Designing a Minibinder Against a CzcE Family Protein

Our target is a CzcE family metal-binding protein from Pseudomonadota. The site is a patch of beta strands and neighbouring loops, with several aromatic side chains for a binder to rest against.

Target sequence: MTPTQRAALFGSPAPVPTATRTITLASGMKYVNVNSGETVAFKAEAQTVAWTFLESIQGTSVRMSTILPDIPESQGIWVHVSRSKLLTP

Starting minibinder, 65 residues: PSYENVEKYLPPDEPPMPAIRRLARMLLREGYSIDEVARILYKNIFGNMYQSEEELKEEIERLLQ

Structure prediction before any mutation:
């Protein structure tokens, strides 16, 4: 599976202004949480990149570097995508 | 005893839900209450994932069912 195909399992790139919140990436950060279906901006020193996460029925975890491979600050961070409230009320 | 250095029990690349479950079980075995477990894990490792200690406590309870 190519890097682009792997990232697509978790969502798609989004325009930064469509993000409803921003997570600033910091040294020593290990874990962050996002909601299913959420568009989140990830702010690094050189750039800000937004991602729209797919709905996950059970919830899932992915390395941030899988989604944002061009962001050096993404290394070593896990993203947990919380289970969908829309699909599993 | 205080487990303010609880990070030392976290391997370098463990996914978050297994890590929460394993560390919570470890702390419960040491005699900490669920509230103390949530506080320790929130303040030292998982504070960027949750809005509050109570939110993490709810996740811990779900993971331990």

At the outset, the binder gathers loop residues and the beginning of its first helix around the target's Tyr31, Trp78 and His80, and forms a salt bridge to the target's Arg63. Every structure and binding effect here comes from computation, not measurement. Each mutant is made from the best design so far, the incumbent, and replaces it only if predicted to bind better. Edits are always in the binder.

1. Leu10 lies against the target's Tyr31, and Pro16, in the first helix, against its Tyr31, Ser61 and Trp78. True or false: Leu10→Arg with Pro16→Leu changes binding very little? Prediction: false; binding deteriorates, and the starting design stays. The mutant cannot be placed reliably on the target. Either a charge beside the tyrosine ring or the loss of a compact, rigid proline could be responsible.

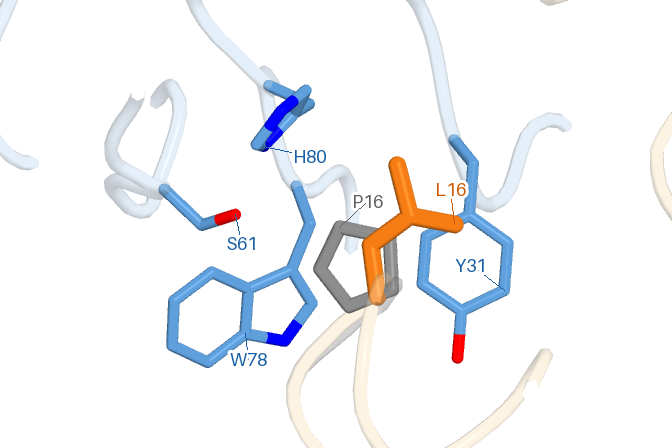
Pro16→Leu overlaid on the earlier pose, with the old side chain gray, the new one orange, and the target's Tyr31, Ser61, Trp78 and His80 blue. Throughout, dashed lines are the polar contacts of just the one model drawn; some don't hold up in repeat predictions, and the text doesn't count them.

2. Asn48, in a loop, only grazes the target's Met29, Tyr31, Val32 and Asn33. Does Asn48→Tyr hurt or help binding? Prediction: it hurts. No dependable bound arrangement emerges. A ring offers more surface for packing, but the loop, as it stands in this design, may have trouble accommodating it.

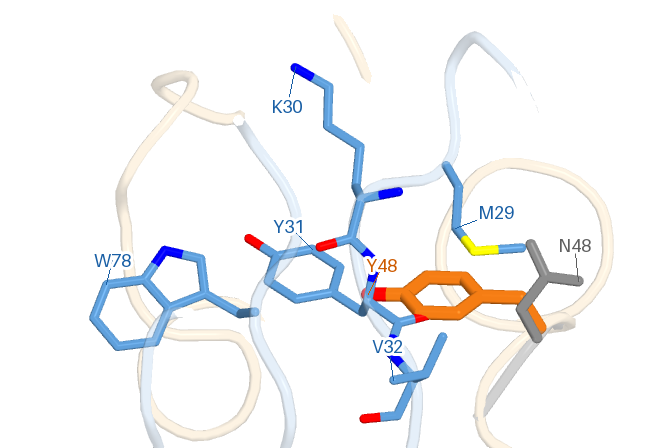
Asn48→Tyr overlaid on the earlier pose, near the target's Met29, Lys30, Tyr31, Val32 and Trp78.

3. Phe46, in the same loop, rests on the target's Tyr31. Does Phe46→Ala make the association less stable? Prediction: yes, it becomes less stable. The binder's position is now uncertain. Alanine's methyl group probably cannot cover the surface that the phenyl ring does.

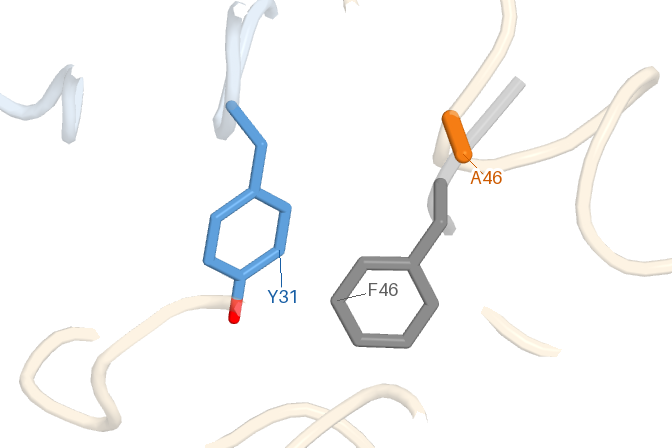
Phe46→Ala beside the target's Tyr31.

4. Loop residue Glu14 makes a backbone hydrogen bond to the target's Tyr31. True or false: Glu14→Leu makes little difference to binding? Prediction: false; binding improves, and this mutant becomes the incumbent. Leu14 keeps the hydrogen bond, while the binder's Pro16 gains contact with the target's His80, and the binder's Ala19 with the target's Tyr31. Because the new contacts appear elsewhere, the benefit seems indirect: leucine may help this stretch of chain sit more snugly.

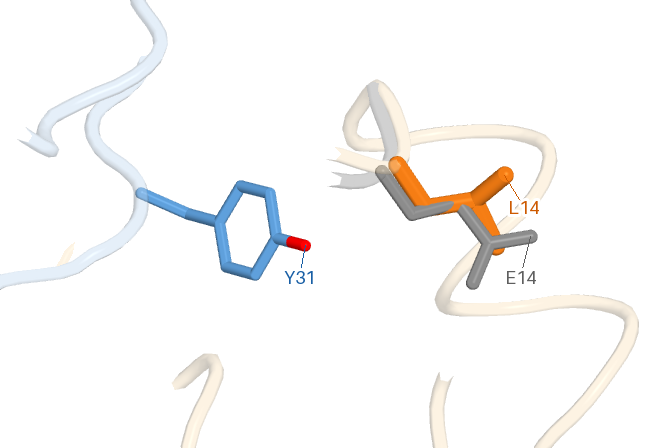
Glu14→Leu beside the target's Tyr31.

5. Ile45, next to Phe46 in its loop, also leans on the target's Tyr31. Would you say Ile45→Leu hurts or helps? Prediction: it helps, so Leu45 joins Leu14 in the incumbent. The new side chain reaches the target's Lys30 as well as Tyr31, although the binder's Ala19 loses its packing on that tyrosine. Moving the branch one carbon outward may let it meet both the ring and the hydrocarbon stem of the lysine.

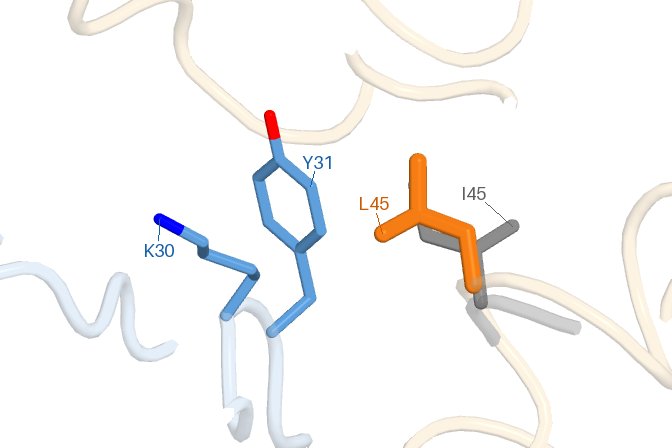
Ile45→Leu with the target's Lys30 and Tyr31.

6. Leu45 now spans the target's Lys30 and Tyr31. Does Leu45→Met destabilize the complex? Prediction: yes, the complex is less stable, and leucine stays. Met45 touches Tyr31 but not Lys30. The binder's Asn48 gains a hydrogen bond to the target's Tyr31 backbone, while the binder's Met49 loses the target's His80. The added bond apparently fails to make up for the lost packing.

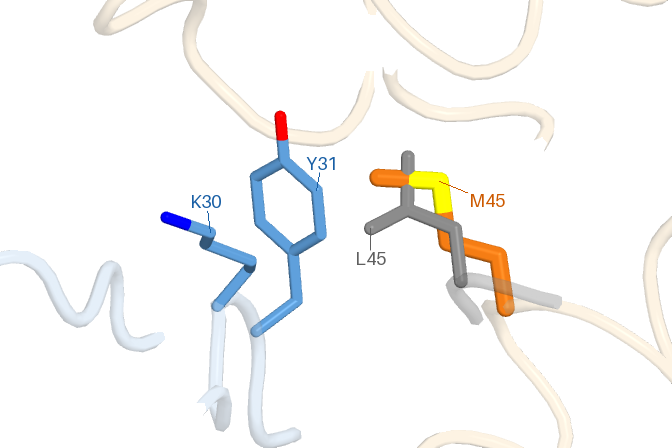
Leu45→Met with the target's Lys30 and Tyr31.

7. Leu14 holds the backbone bond to the target's Tyr31, and loop residue Met49 lies across the target's Tyr31, Val32, Asn33 and His80. True or false: Leu14→Trp with Met49→Val leaves binding much as it is? Prediction: false; binding deteriorates sharply. The mutant has no well-defined place on the target. Valine may be too short to do methionine's job, but the bulky tryptophan could equally be at fault.

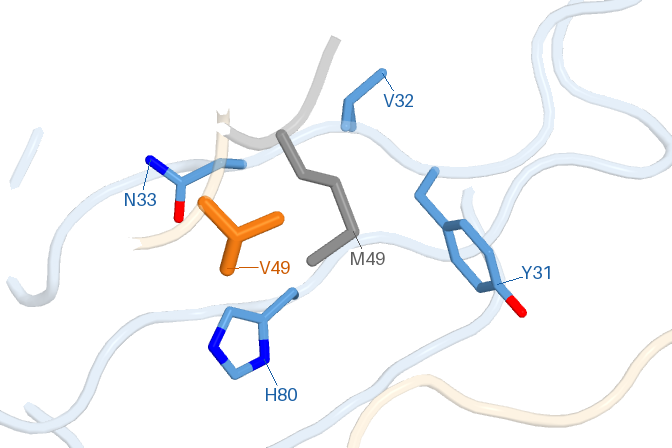
Met49→Val among the target's Tyr31, Val32, Asn33 and His80.

8. Pro15, in the loop just before the first helix, sits against the target's Trp78. Does Pro15→Asn hurt or help? Prediction: it hurts greatly. The bound geometry is unresolved. Proline packs well on aromatic rings and restricts the backbone, and a polar, more flexible asparagine probably gives up both advantages.

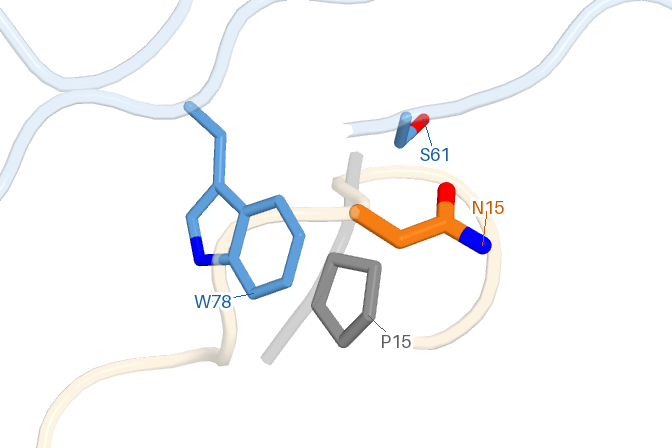
Pro15→Asn overlaid on the earlier pose, near the target's Ser61 and Trp78.

9. Leu14 bonds through its backbone to the target's Tyr31, and Leu45 touches that residue and the target's Lys30. Do Leu14→Ile and Leu45→Lys together make the association less stable? Prediction: yes, far less stable. Ile14 preserves the bond. Lys45 still meets Lys30 and adds a hydrogen bond to the backbone of the target's Gly28, but leaves Tyr31. Again a hydrogen bond may be poor compensation for packing, though isoleucine's share cannot be separated out.

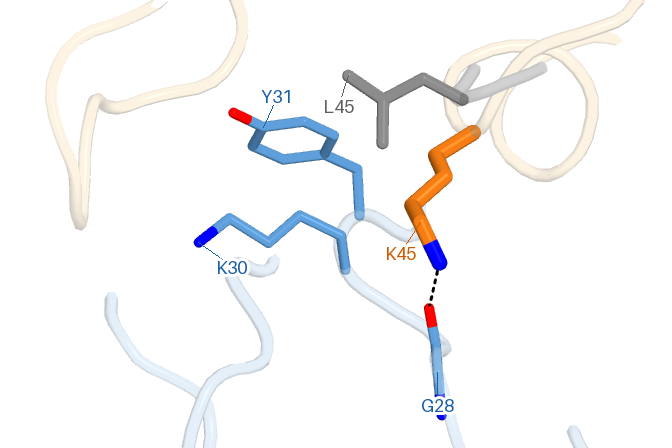
Leu45→Lys with the target's Gly28, Lys30 and Tyr31.

10. Loop residue Asp13 forms the salt bridge with the target's Arg63 and a hydrogen bond to its Trp78. Pro16 nestles against the target's Tyr31, Ser61 and Trp78. True or false: Asp13→Gly with Pro16→Leu hardly alters binding? Prediction: false; binding falls off steeply. No trustworthy pose is found. Glycine has no side chain for either polar interaction, and Pro16→Leu has now appeared in two losing pairs, but neither edit is tested alone.

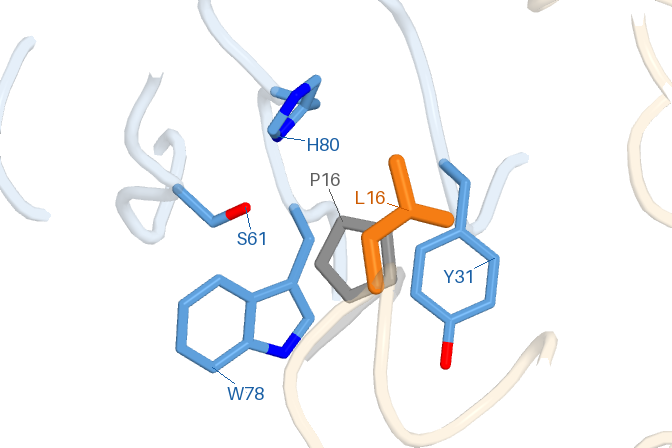
Pro16→Leu overlaid on the earlier pose, among the target's Tyr31, Ser61, Trp78 and His80.

11. Pro15 rests on the target's Trp78, while Ala19, in the first helix, now just brushes the target's Tyr31. Does Pro15→Asn with Ala19→Arg help or hurt? Prediction: it hurts badly. Where the binder sits is unclear. The asparagine alone already produces a large predicted loss, so we learn only that arginine does not rescue it.

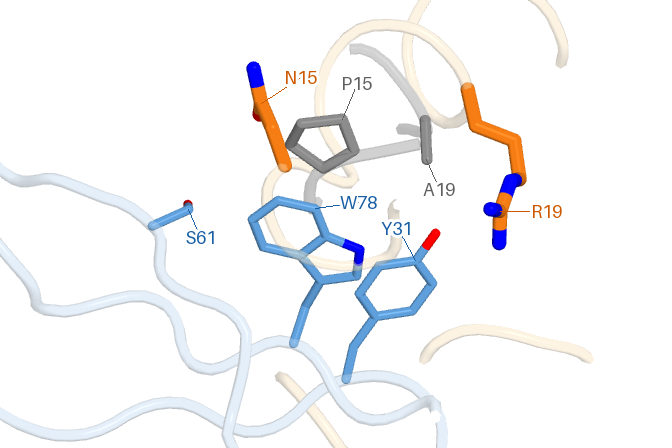
Pro15→Asn and Ala19→Arg overlaid on the earlier pose, near the target's Tyr31, Ser61 and Trp78.

12. Close to Pro15 and its contact with the target's Trp78, helix residue Met17 lies against the target's His80. Does Pro15→Asp with Met17→Glu loosen the association? Prediction: yes, by a wide margin. No convincing complex is modelled. Both edits put carboxylates where nonpolar groups meet rings, and stripping water from those charges is likely to be costly.

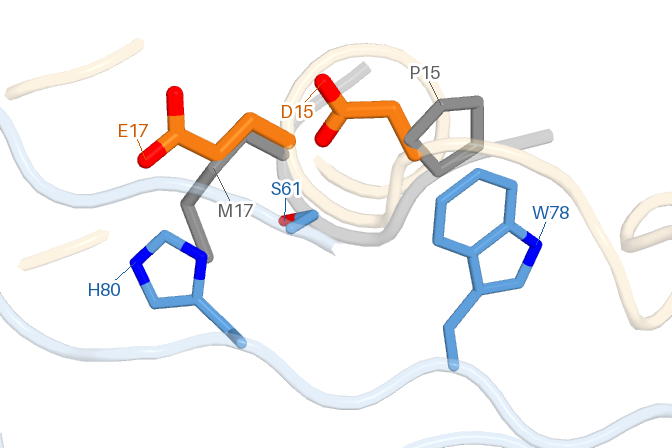
Pro15→Asp and Met17→Glu overlaid on the earlier pose, near the target's Ser61, Trp78 and His80.

13. Asp13 engages the target's Arg63 and Trp78, and Leu45 the target's Lys30 and Tyr31. True or false: Asp13→Glu with Leu45→Val changes binding very little? Prediction: false; binding is much weaker. The binder's placement becomes doubtful. Charge is preserved at one position and nonpolar character at the other, which suggests that reach matters: glutamate may be too long, valine too short, or both.

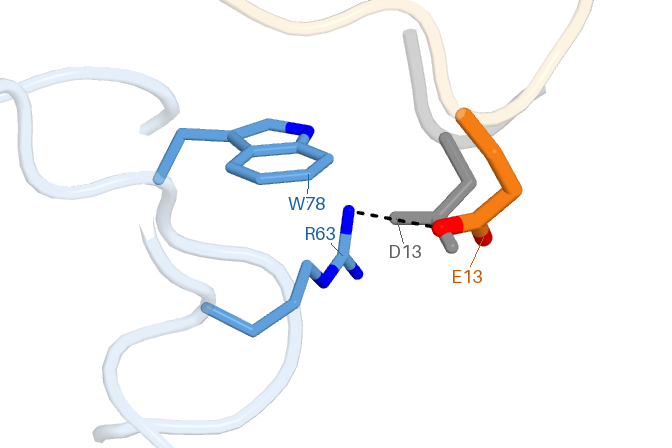
Asp13→Glu with the target's Arg63 and Trp78.

14. Return to Pro15 on the target's Trp78. Would Pro15→Ala hurt or help? Prediction: it hurts, though less than asparagine does. Ala15 still lies against the tryptophan. A small nonpolar group seems to preserve part of the fit, while lacking the surface and stiffness of proline's ring.

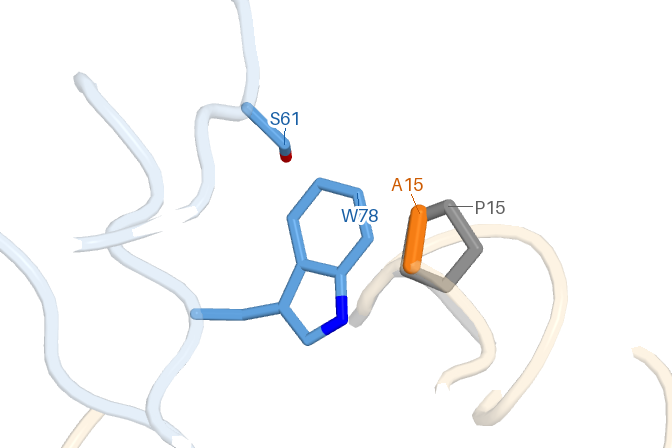
Pro15→Ala with the target's Ser61 and Trp78.

15. Asp13 pairs with the target's Arg63 and bonds to its Trp78, while Met17 meets the target's His80. Does Asp13→Lys with Met17→Tyr make the complex less stable? Prediction: yes, much less stable. The new contacts cannot be assigned with confidence. Lysine would set a positive charge beside the arginine, a plausible source of repulsion, and the tyrosine's bulk may add to the damage.

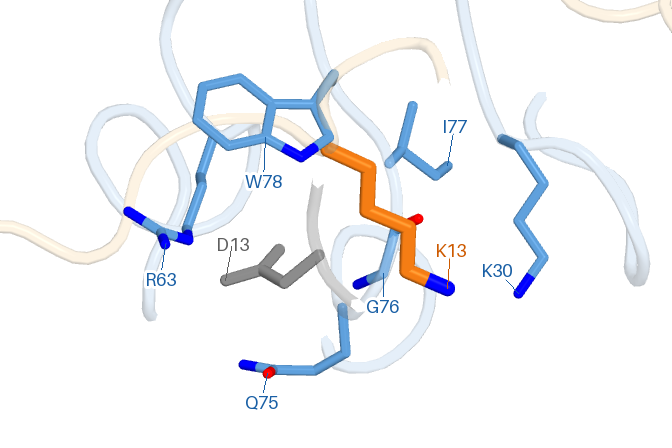
Asp13→Lys overlaid on the earlier pose, with target residues including Lys30, Arg63 and Trp78.

16. Leu14 contacts the target's Tyr31 through a backbone hydrogen bond. True or false: Leu14→Glu, which restores the starting residue, has little effect on binding? Prediction: false; binding deteriorates severely. No reliable pose remains, although glutamate makes that same bond in the starting design. The contacts do not explain so large a drop, but it hints that the benefit of Leu45 depends on having Leu14.

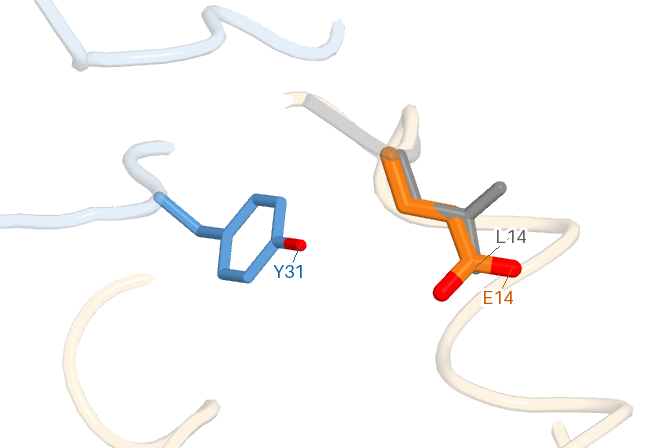
Leu14→Glu beside the target's Tyr31.

17. Phe46 still presses on the target's Tyr31. Does Phe46→Tyr hurt or help? Prediction: it hurts a great deal. The mutant finds no clear seat on the target. The only addition is a hydroxyl, which may lack room or a hydrogen-bonding partner. Taken with the alanine result, this points to a need for a large, nonpolar side chain.

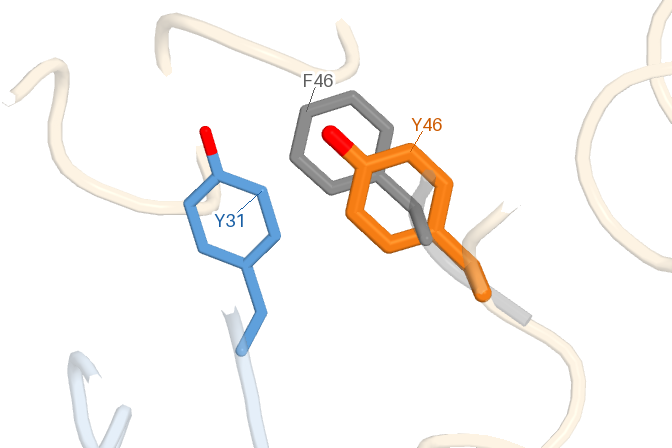
Phe46→Tyr beside the target's Tyr31.

18. Loop residue Gly47 has no consistent contact with the target, and Asn48 only skims the target's Met29, Tyr31, Val32 and Asn33. Does Gly47→Glu with Asn48→Tyr make the association less stable? Prediction: no, it becomes more stable, and both edits enter the incumbent. Tyr48 settles against the target's Met29, a favorable kind of pairing between ring and sulfur-bearing chain, while Glu47 finds no steady partner on the target. Recall that Asn48→Tyr alone loses in mutant 2. Replacing the flexible glycine may help position the ring, or Leu14 and Leu45 may have changed its setting; these mutants cannot tell us which.

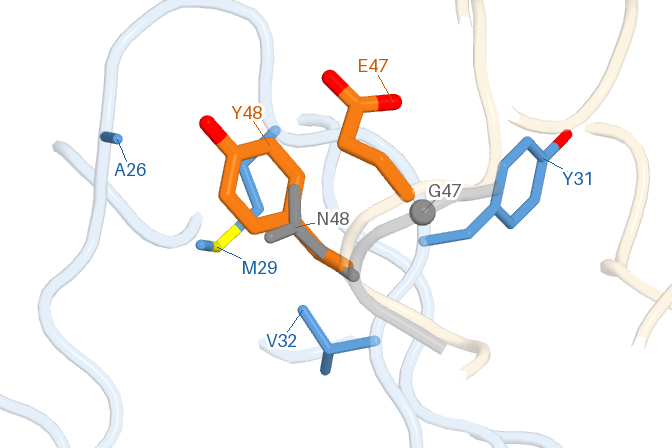
Gly47→Glu and Asn48→Tyr with the target's Ala26, Met29, Tyr31 and Val32.

Mutant 18 is the best design overall, carrying Glu14→Leu, Ile45→Leu, Gly47→Glu and Asn48→Tyr. It is predicted to bind far better than the start, and its interface is modelled with confidence, with the binder's Ala19 once more against the target's Tyr31.

Final sequence: PSYENVEKYLPPDLPPMPAIRRLARMLLREGYSIDEVARILYKNLFEYMYQSEEELKEEIERLLQ

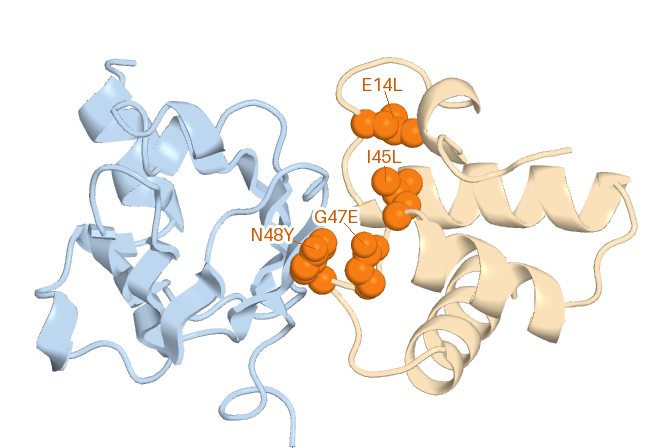
The whole final complex, with the target pale blue, the binder pale orange, and side chains that differ from the start shown as orange spheres.

So what does this target want from a binder? The predictions favor closely fitted, nonpolar packing around the target's Tyr31. That means leucine at binder position 45, where it also reaches the target's Lys30, and phenylalanine at 46, with a long methionine retained at 49. They favor leucine at 14 too, even though its direct contact is through the backbone. At the edge of the site, they favor Tyr48 against the target's Met29, but only as tested alongside Glu47 and the two new leucines.

Toward the target's Trp78 and His80, the predictions favor proline at binder position 15. The best design also keeps a compact Pro16, a nonpolar Met17, and a short, acidic Asp13 facing the target's Arg63, although the evidence for these, as for Met49, comes only from paired edits.

The predictions argue against putting polar or charged groups in place of nonpolar contacts on the target's rings, trading packing for an extra hydrogen bond, and removing or reversing the charge at binder position 13. They also warn against treating similar residues as interchangeable: at this site, a shifted branch or a single hydroxyl is enough to change the expected binding.